# Nanobody variants against a bacterial ABM domain-containing protein

Target sequence: MTVSVLLEGTLKDGERDGFTALLTEKFKLTKTFDGFQTIDLTYNVEDPNNWVITELWDSKEDYEKYLKFRQEDGTLDDVASVCASGPSVRIFDIVDTSS

Starting nanobody, numbered sequentially along the chain: QVQLVESGGGLVQPRGSLRLSCAASGFTISNAIVSWYRQAPGKEREMVSTIIISSDDTNYSDSVKGRFTISRDNAKNTVYLHMNSLKPEDTAVYYCNALTEHGFPWGQGTQVTVSS

Backbone model:
């Protein structure tokens, strides 16, 4: 039921500060969506333009409704415009490995 | 490589109908969120309709509600835009788009022209 989401890409040079600011603002609304659990913007320590947003949602369906909202409001276009590659998305089932 | 190809555009009379197709290759649409956009000359690209394929959850812009219907055929890996009651204001290049595990592809577009 709970899913892990990886949304990823690589920025064009010089876009990192603006990208971080954009997502900082956007994530305020993200936290209010039904099914939201966690969201983190991360950057690859070996490639500072390479980013991954890691997320947890109550279900794939809840995440997809949120993603559709971000496509409709133009956020995905804004993200794509500053990327050299991506964005792309993968959604994973969580397997209990705690014993 | 992921690819979307639009087709079905053309010249149509006012109040006429047209069906656009968005054929996908390199990925399966069954888990995708697919959108139609349009861009008229001198205007910004605008959202027309969106579908979450897995749930058939759809949305439409106010300008097309009640006239346009988005649908899909998973076996043909294709999304459709059924356009009815067409108006000169619907004249635009129509594009489809999807977010996939391999990227965020756009089609090349298909021209729809509604004559007066």
């Amino acid at each position: 039921m709970t899913v892990s989401v990886l949304l990823e890409g690589t920025l064009k040079d010089g876009e990192r500060d603006g990208f971080t600011a954009l997502l900082t603002e956007k994530f305020k609304l993200t936290k209010t969506f039904d099914g939201f659990q966690t969201i983190d913007l991360t950057y690859n320590v070996e490639d500072p333009n390479n980013w991954v947003i890691t997320e947890l949602w109550d279900s794939k369906e809840d995440y997809e409704k949120y993603l559709k909202f971000r496509q409709e409001d133009g956020t995905l276009d804004d993200v794509a415009s500053v990327c050299a590659s991506g964005p792309s998305v993968r959604i994973f089932d969580i397997v209990d490995t705690s014993s | 490589q992921v690819q979307l190809v639009e087709s079905g555009g053309g010249l149509v009379q006012p109040r006429g109908s047209l069906r656009l197709s968005c054929a996908a290759s390199g990925f399966t649409i069954s888990n995708a969120i697919v959108s139609w956009y349009r861009q008229a000359p001198g205007k910004e690209r605008e959202m027309v309709s969106t579908i979450i394929i897995s749930s058939d959850d759809t949305n439409y812009s106010d300008s097309v509600k009640g006239r346009f219907t988005i649908s899909r055929d998973n076996a043909k890996n294709t999304v459709y835009l059924h356009m009815n009651s067409l108006k000169p204001e619907d004249t635009a290049v129509y594009y489809c788009n999807a977010l996939t595990e391999h990227g965020f592809p756009w089609g090349q577009g298909t021209q729809v022209t509604v004559s007066s």

All structures and binding outcomes here are computed predictions, not experimental measurements.

## Variant 1

Q: The starting nanobody is the first template, meaning the best design so far. Its CDR2 residue T50 rests against target K68 and E72. What does T50E do?

A: The substitution is predicted to be severely damaging. No reliable binding pose emerges, perhaps because the new negative charge repels target E72.

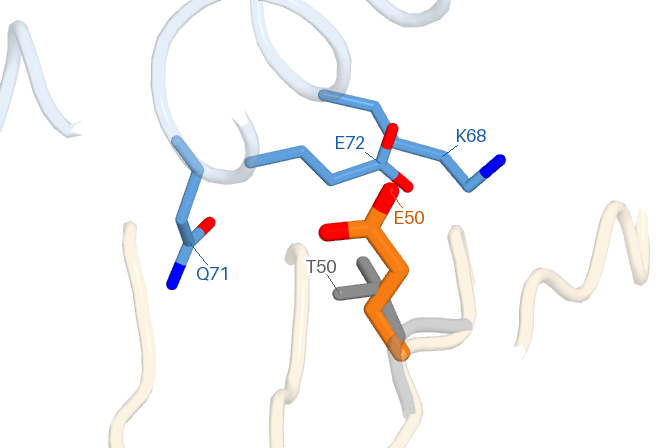
T50E overlaid on the template's pose near target K68, Q71 and E72, with the old side chain gray, the new one orange and target residues blue. These views use one predicted model apiece and draw its polar contacts as dashes; some don't hold up in repeat predictions, and the text doesn't count them.

## Variant 2

Q: In the binder's CDR3, G103 grazes target P87 and S88, while F104 lies against target L76, A80 and P87. How do G103I and F104D fare together?

A: The pair is predicted to be very damaging, leaving no credible pose. Aspartate probably suits that nonpolar patch poorly, and isoleucine may crowd the loop, but their effects cannot be separated.

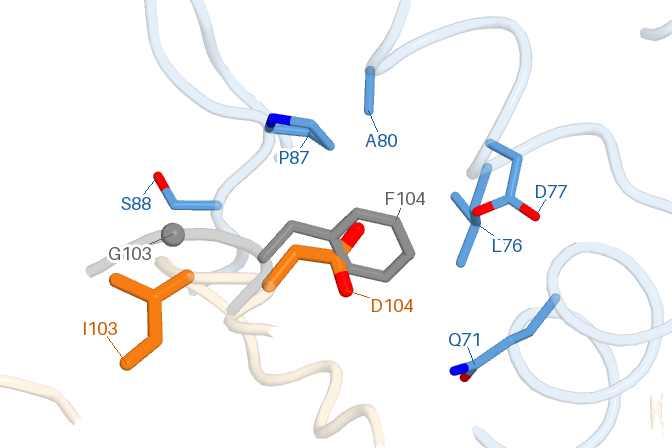
G103I and F104D overlaid on the template's pose near target L76, A80, P87 and S88.

## Variant 3

Q: What follows from T50V, at the binder position touching target K68 and E72?

A: This is predicted to be advantageous, and V50 enters the template. Valine keeps the same partners. Replacing threonine's hydroxyl with a methyl probably suits the nonpolar stems of these charged side chains.

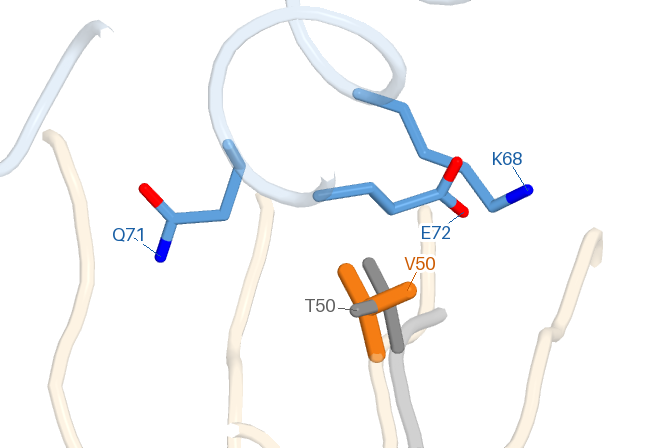
T50V beside target K68, Q71 and E72.

## Variant 4

Q: Binder L99, in CDR3, contacts target L7, L67, P87, S88 and V89. What is the effect of L99I?

A: It is predicted to be tolerated, with about the same standing, so the template stays. I99 touches target L67, Q71 and L76. Binder F104 gains target S88 but loses A80 and its backbone hydrogen bond with P87, and binder E101 leaves target R90. Gains and losses may roughly cancel.

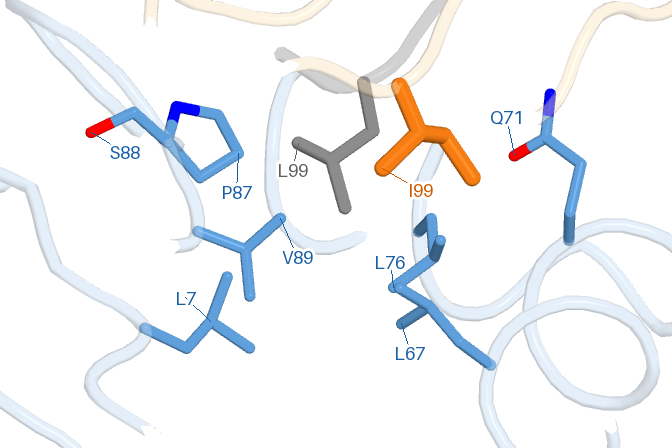
L99I among target L7, L67, Q71, L76, P87, S88 and V89.

## Variant 5

Q: Binder V50 meets target K68 and E72. Binder F104 covers target L76, A80 and P87, with a backbone hydrogen bond to P87. What about V50T with F104S?

A: The combination is predicted to be severely damaging and yields no trustworthy pose. Since the starting design docks with T50, losing the aromatic ring is the likelier main cause.

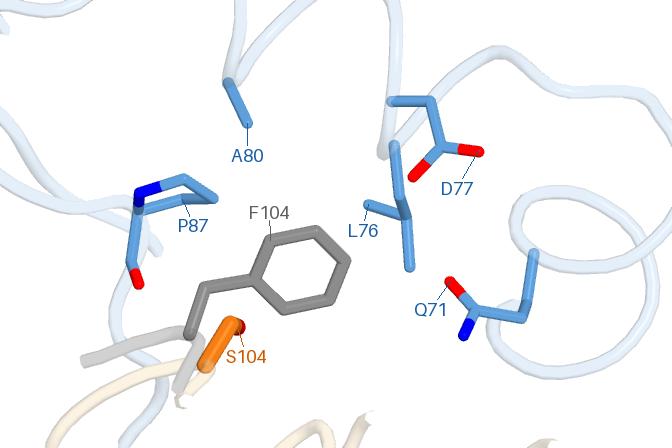
F104S overlaid on the template's pose near target L76, A80 and P87.

## Variant 6

Q: Binder N59, in CDR2, touches and hydrogen-bonds to target E72. How does N59Y fare?

A: This substitution is predicted to be highly damaging. The binder's placement becomes uncertain, possibly because the bulky ring cannot reproduce asparagine's short-range hydrogen bond.

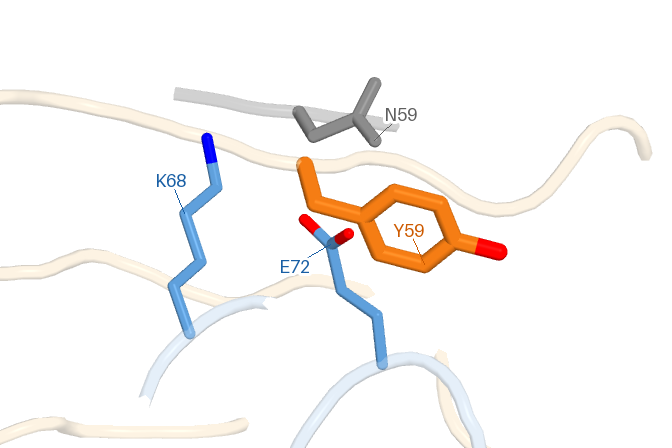
N59Y beside target K68 and E72.

## Variant 7

Q: F104Y adds a hydroxyl to the binder ring lying on target L76, A80 and P87. What happens?

A: The change is predicted to be advantageous and is carried forward. Y104 retains the packing and the backbone bond to P87, and adds hydrogen bonds to target Q71 and D77. Tyrosine seems to match a nonpolar patch with a polar rim.

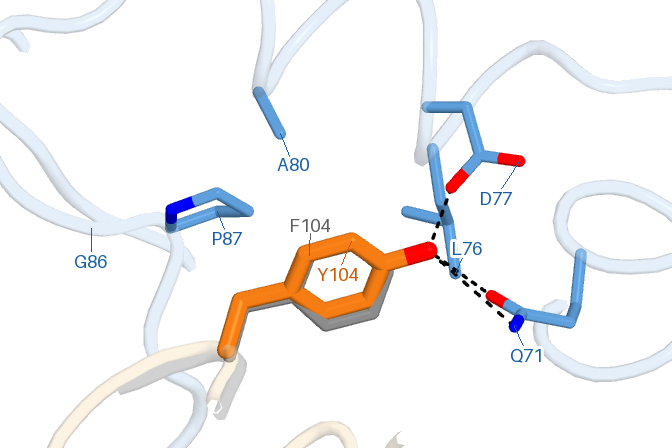
F104Y among target Q71, L76, D77, A80 and P87.

## Variant 8

Q: Binder I33, in CDR1, touches target L67, and binder I52, in CDR2, touches target E64 and K68. What do I33L and I52L do together?

A: They are predicted to be damaging. L33 now reaches target K68 and Q71 as well as L67, and L52 keeps the same partners. These contacts do not explain the decline or show which substitution causes it.

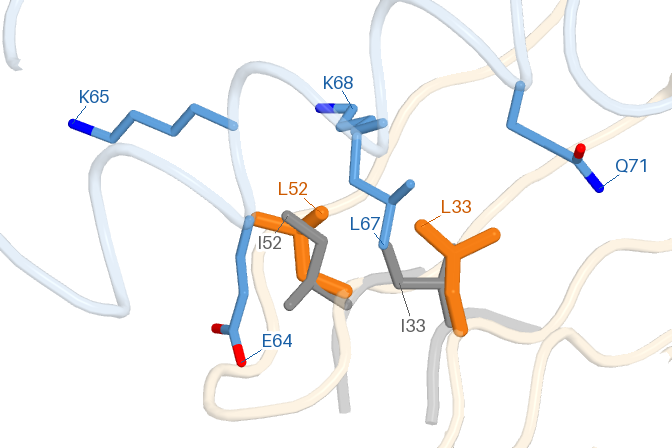
I33L and I52L facing target E64, L67, K68 and Q71.

## Variant 9

Q: Binder S54, in CDR2, hydrogen-bonds to target K60 and E64, and binder G103 skims target P87 and S88. How does S54T with G103Y fare?

A: The variant is predicted to be severely damaging, with no dependable pose. As in variant 2, a large side chain may distort the loop at position 103, though neither variant tests that alone.

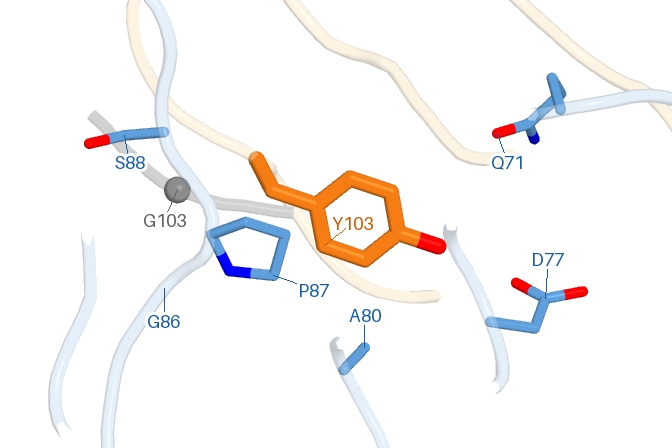
G103Y overlaid on the template's pose near target G86, P87 and S88.

## Variant 10

Q: Binder L99 contacts target L67, P87, S88 and V89, and binder T100 makes a backbone hydrogen bond with V89. What comes of L99I with T100G?

A: Together they are predicted to be advantageous, and both join the template. I99 sits against target L67, L76 and P87. Binder G100 keeps the backbone bond to target V89, and binder E101 forms one too. Binder I33 gains target K68, while binder Y104 packs against target D77 but loses its backbone bond with P87. Glycine's flexibility may help the loop settle, although T100G is not tested alone.

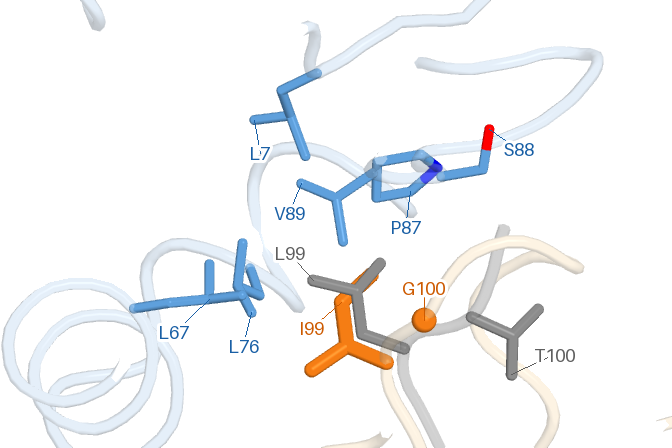
L99I and T100G near target L67, L76, P87 and V89.

## Variant 11

Q: Binder V50 packs against target K68 and E72, and binder I99 against target L67, L76 and P87. What is the result of V50T with I99F?

A: This pairing is predicted to be damaging. F99 reaches further, adding target L7, S88 and V89, and binder N31 bonds to target K60. However, T50 only brushes its partners, and the side-chain hydrogen bonds from binder Y37 and Y104 to target Q71 disappear. Either substitution could contribute.

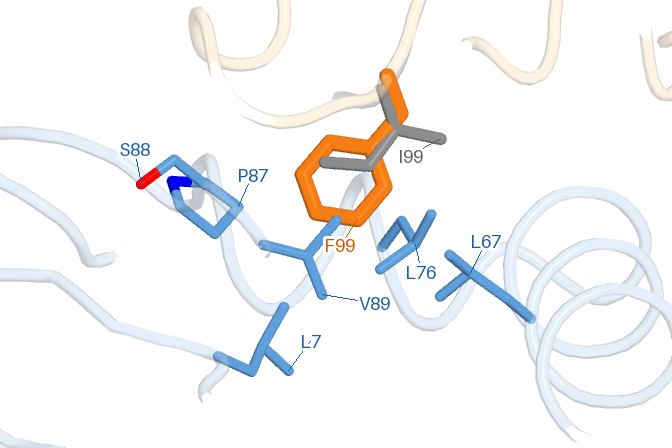
I99F among target L7, L67, L76, P87, S88 and V89.

## Variant 12

Q: Binder G100 pairs with the backbone of target V89. Binder Y104 bonds to target Q71 and D77 and covers L76, A80 and P87. What about G100D with Y104F?

A: The pair is predicted to be very damaging, and no convincing pose is found. Losing both the hydroxyl and glycine's flexibility may be responsible, in unknown shares.

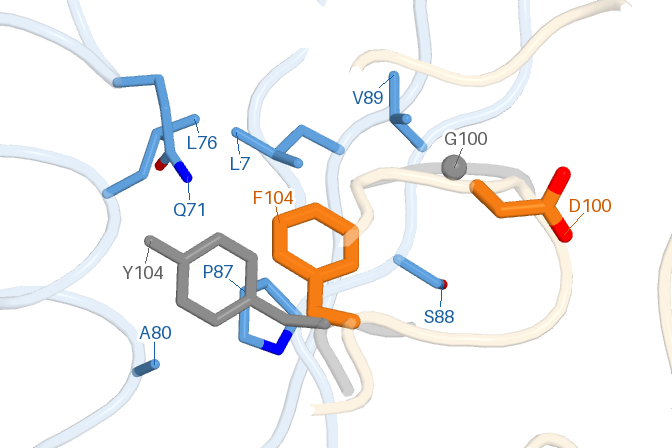
G100D and Y104F near target Q71, L76, P87 and V89.

## Variant 13

Q: What does Y104F do alone, at the binder position bonded to target Q71 and D77?

A: Even alone, it is predicted to be severely damaging. F104 touches target L76, P87 and S88 but loses Q71, D77 and A80, and binder S54 loses its bond to target K60. Earlier templates accommodate F104, so the revised loop may depend more on the hydroxyl. This loss could also account for variant 12 without G100D.

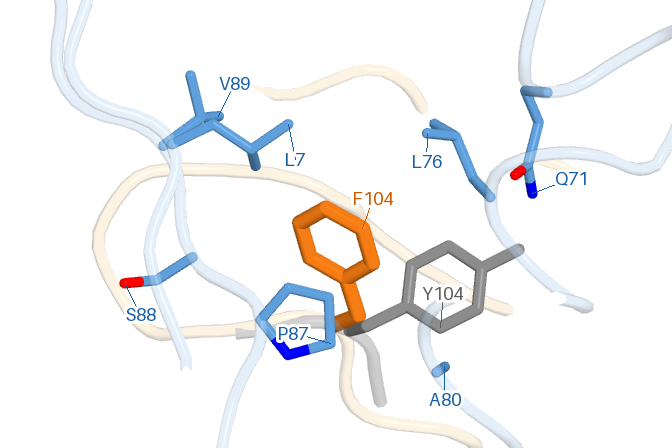
Y104F among target Q71, L76, A80, P87 and S88.

## Variant 14

Q: Binder S35, in CDR1, hydrogen-bonds to target Q71. How does S35N fare?

A: It is predicted to be damaging. N35 touches Q71 without bonding, and binder Y37 and Y104 lose their bonds to that side chain, although Y104 regains its backbone bond with target P87. The larger residue probably disturbs the network around Q71.

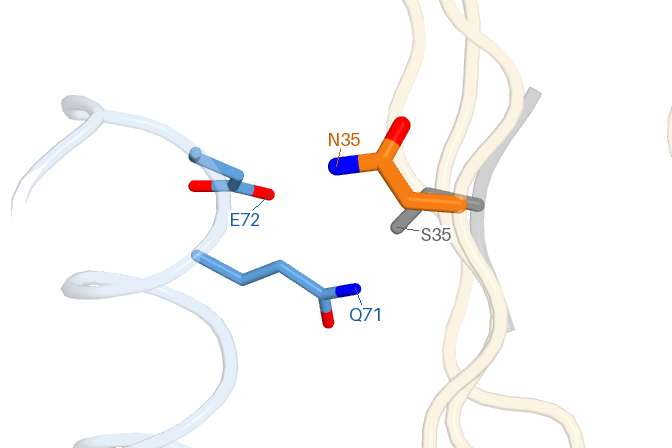
S35N beside target Q71 and E72.

## Variant 15

Q: Binder I99 contacts target L67, L76 and P87. What does I99L do in the present template?

A: The reversal is predicted to be damaging. L99 adds target V89, binder Y37 bonds to target D77, and binder Y104 bonds to the backbone of target P87, while binder I33 loses target K68. The contacts give no clear explanation. Since the two residues are comparable in variant 4, the preference for isoleucine appears to depend on G100, Y104 or both.

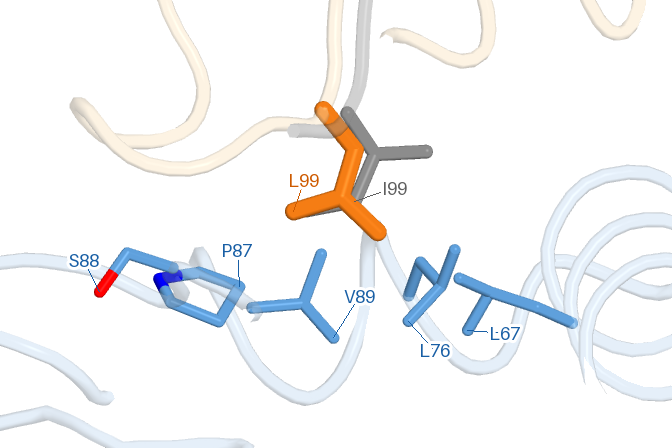
I99L near target L67, L76, P87 and V89.

## Variant 16

Q: Binder S35 bonds to target Q71, and binder I99 lies against target L67, L76 and P87. What follows from S35Q with I99F?

A: The two are predicted to be highly damaging. Q35 touches Q71 and bonds to its backbone, F99 again extends to target L7, S88 and V89, and binder W106 meets target D77. Yet binder Y37 and Y104 lose their bonds to the Q71 side chain, as in variants 11 and 14. Crowding around Q71 is plausible, but neither substitution is isolated.

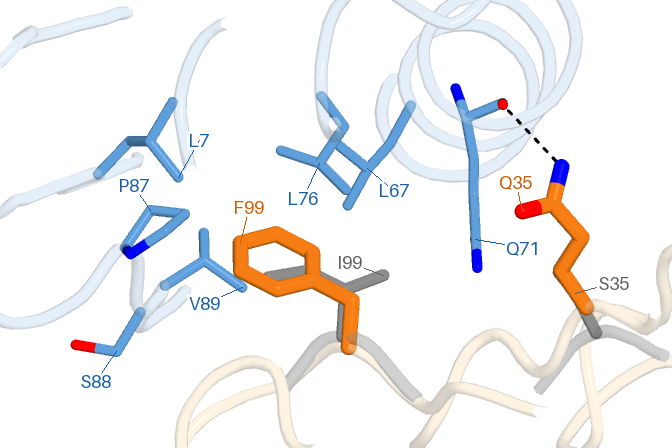
S35Q and I99F near target L7, L67, Q71, L76 and V89.

## What the predictions favor

The best design is variant 10, carrying T50V, L99I, T100G and F104Y. It is predicted to bind far better than the starting nanobody, with a confidently modelled interface.

Final sequence: QVQLVESGGGLVQPRGSLRLSCAASGFTISNAIVSWYRQAPGKEREMVSVIIISSDDTNYSDSVKGRFTISRDNAKNTVYLHMNSLKPEDTAVYYCNAIGEHGYPWGQGTQVTVSS

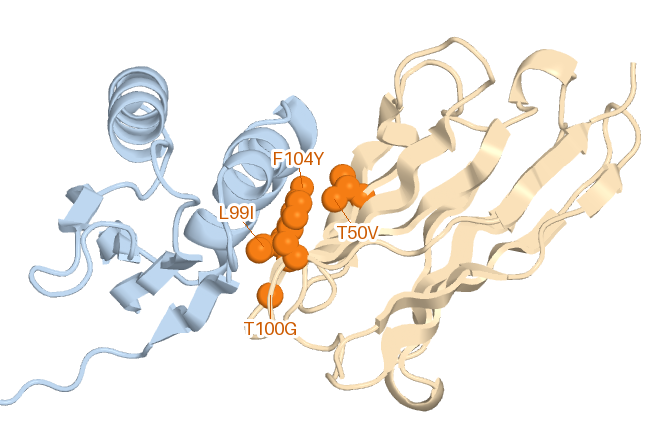
The final complex, with the target pale blue, the binder pale orange and the substituted side chains as orange spheres.

The predictions favor a hydrogen-bond network around target Q71, supplied by binder S35, Y37, N97 and Y104. Binder position 104 does best with tyrosine, whose ring covers target L76, A80 and P87 while its hydroxyl finds polar partners. Isoleucine at binder 99 suits the neighboring nonpolar patch when accompanied by G100, which joins E101 in pairing with the backbone of target V89.

Along the target helix bearing E64, L67, K68 and E72, the favored binder packs with branched nonpolar I33, V50 and I52. Compact polar S54 and N59 supply hydrogen bonds, and D57 forms a salt bridge with target K68.

On the binder, the predictions argue against glutamate at 50, tyrosine at 59, larger residues at 35 and losing the hydroxyl at 104. Phenylalanine at 99, bulk at 103 and leucines at 33 and 52 are also suspect, though tested only in combinations. Extra contacts do not appear to compensate for disturbing the bonds to target Q71.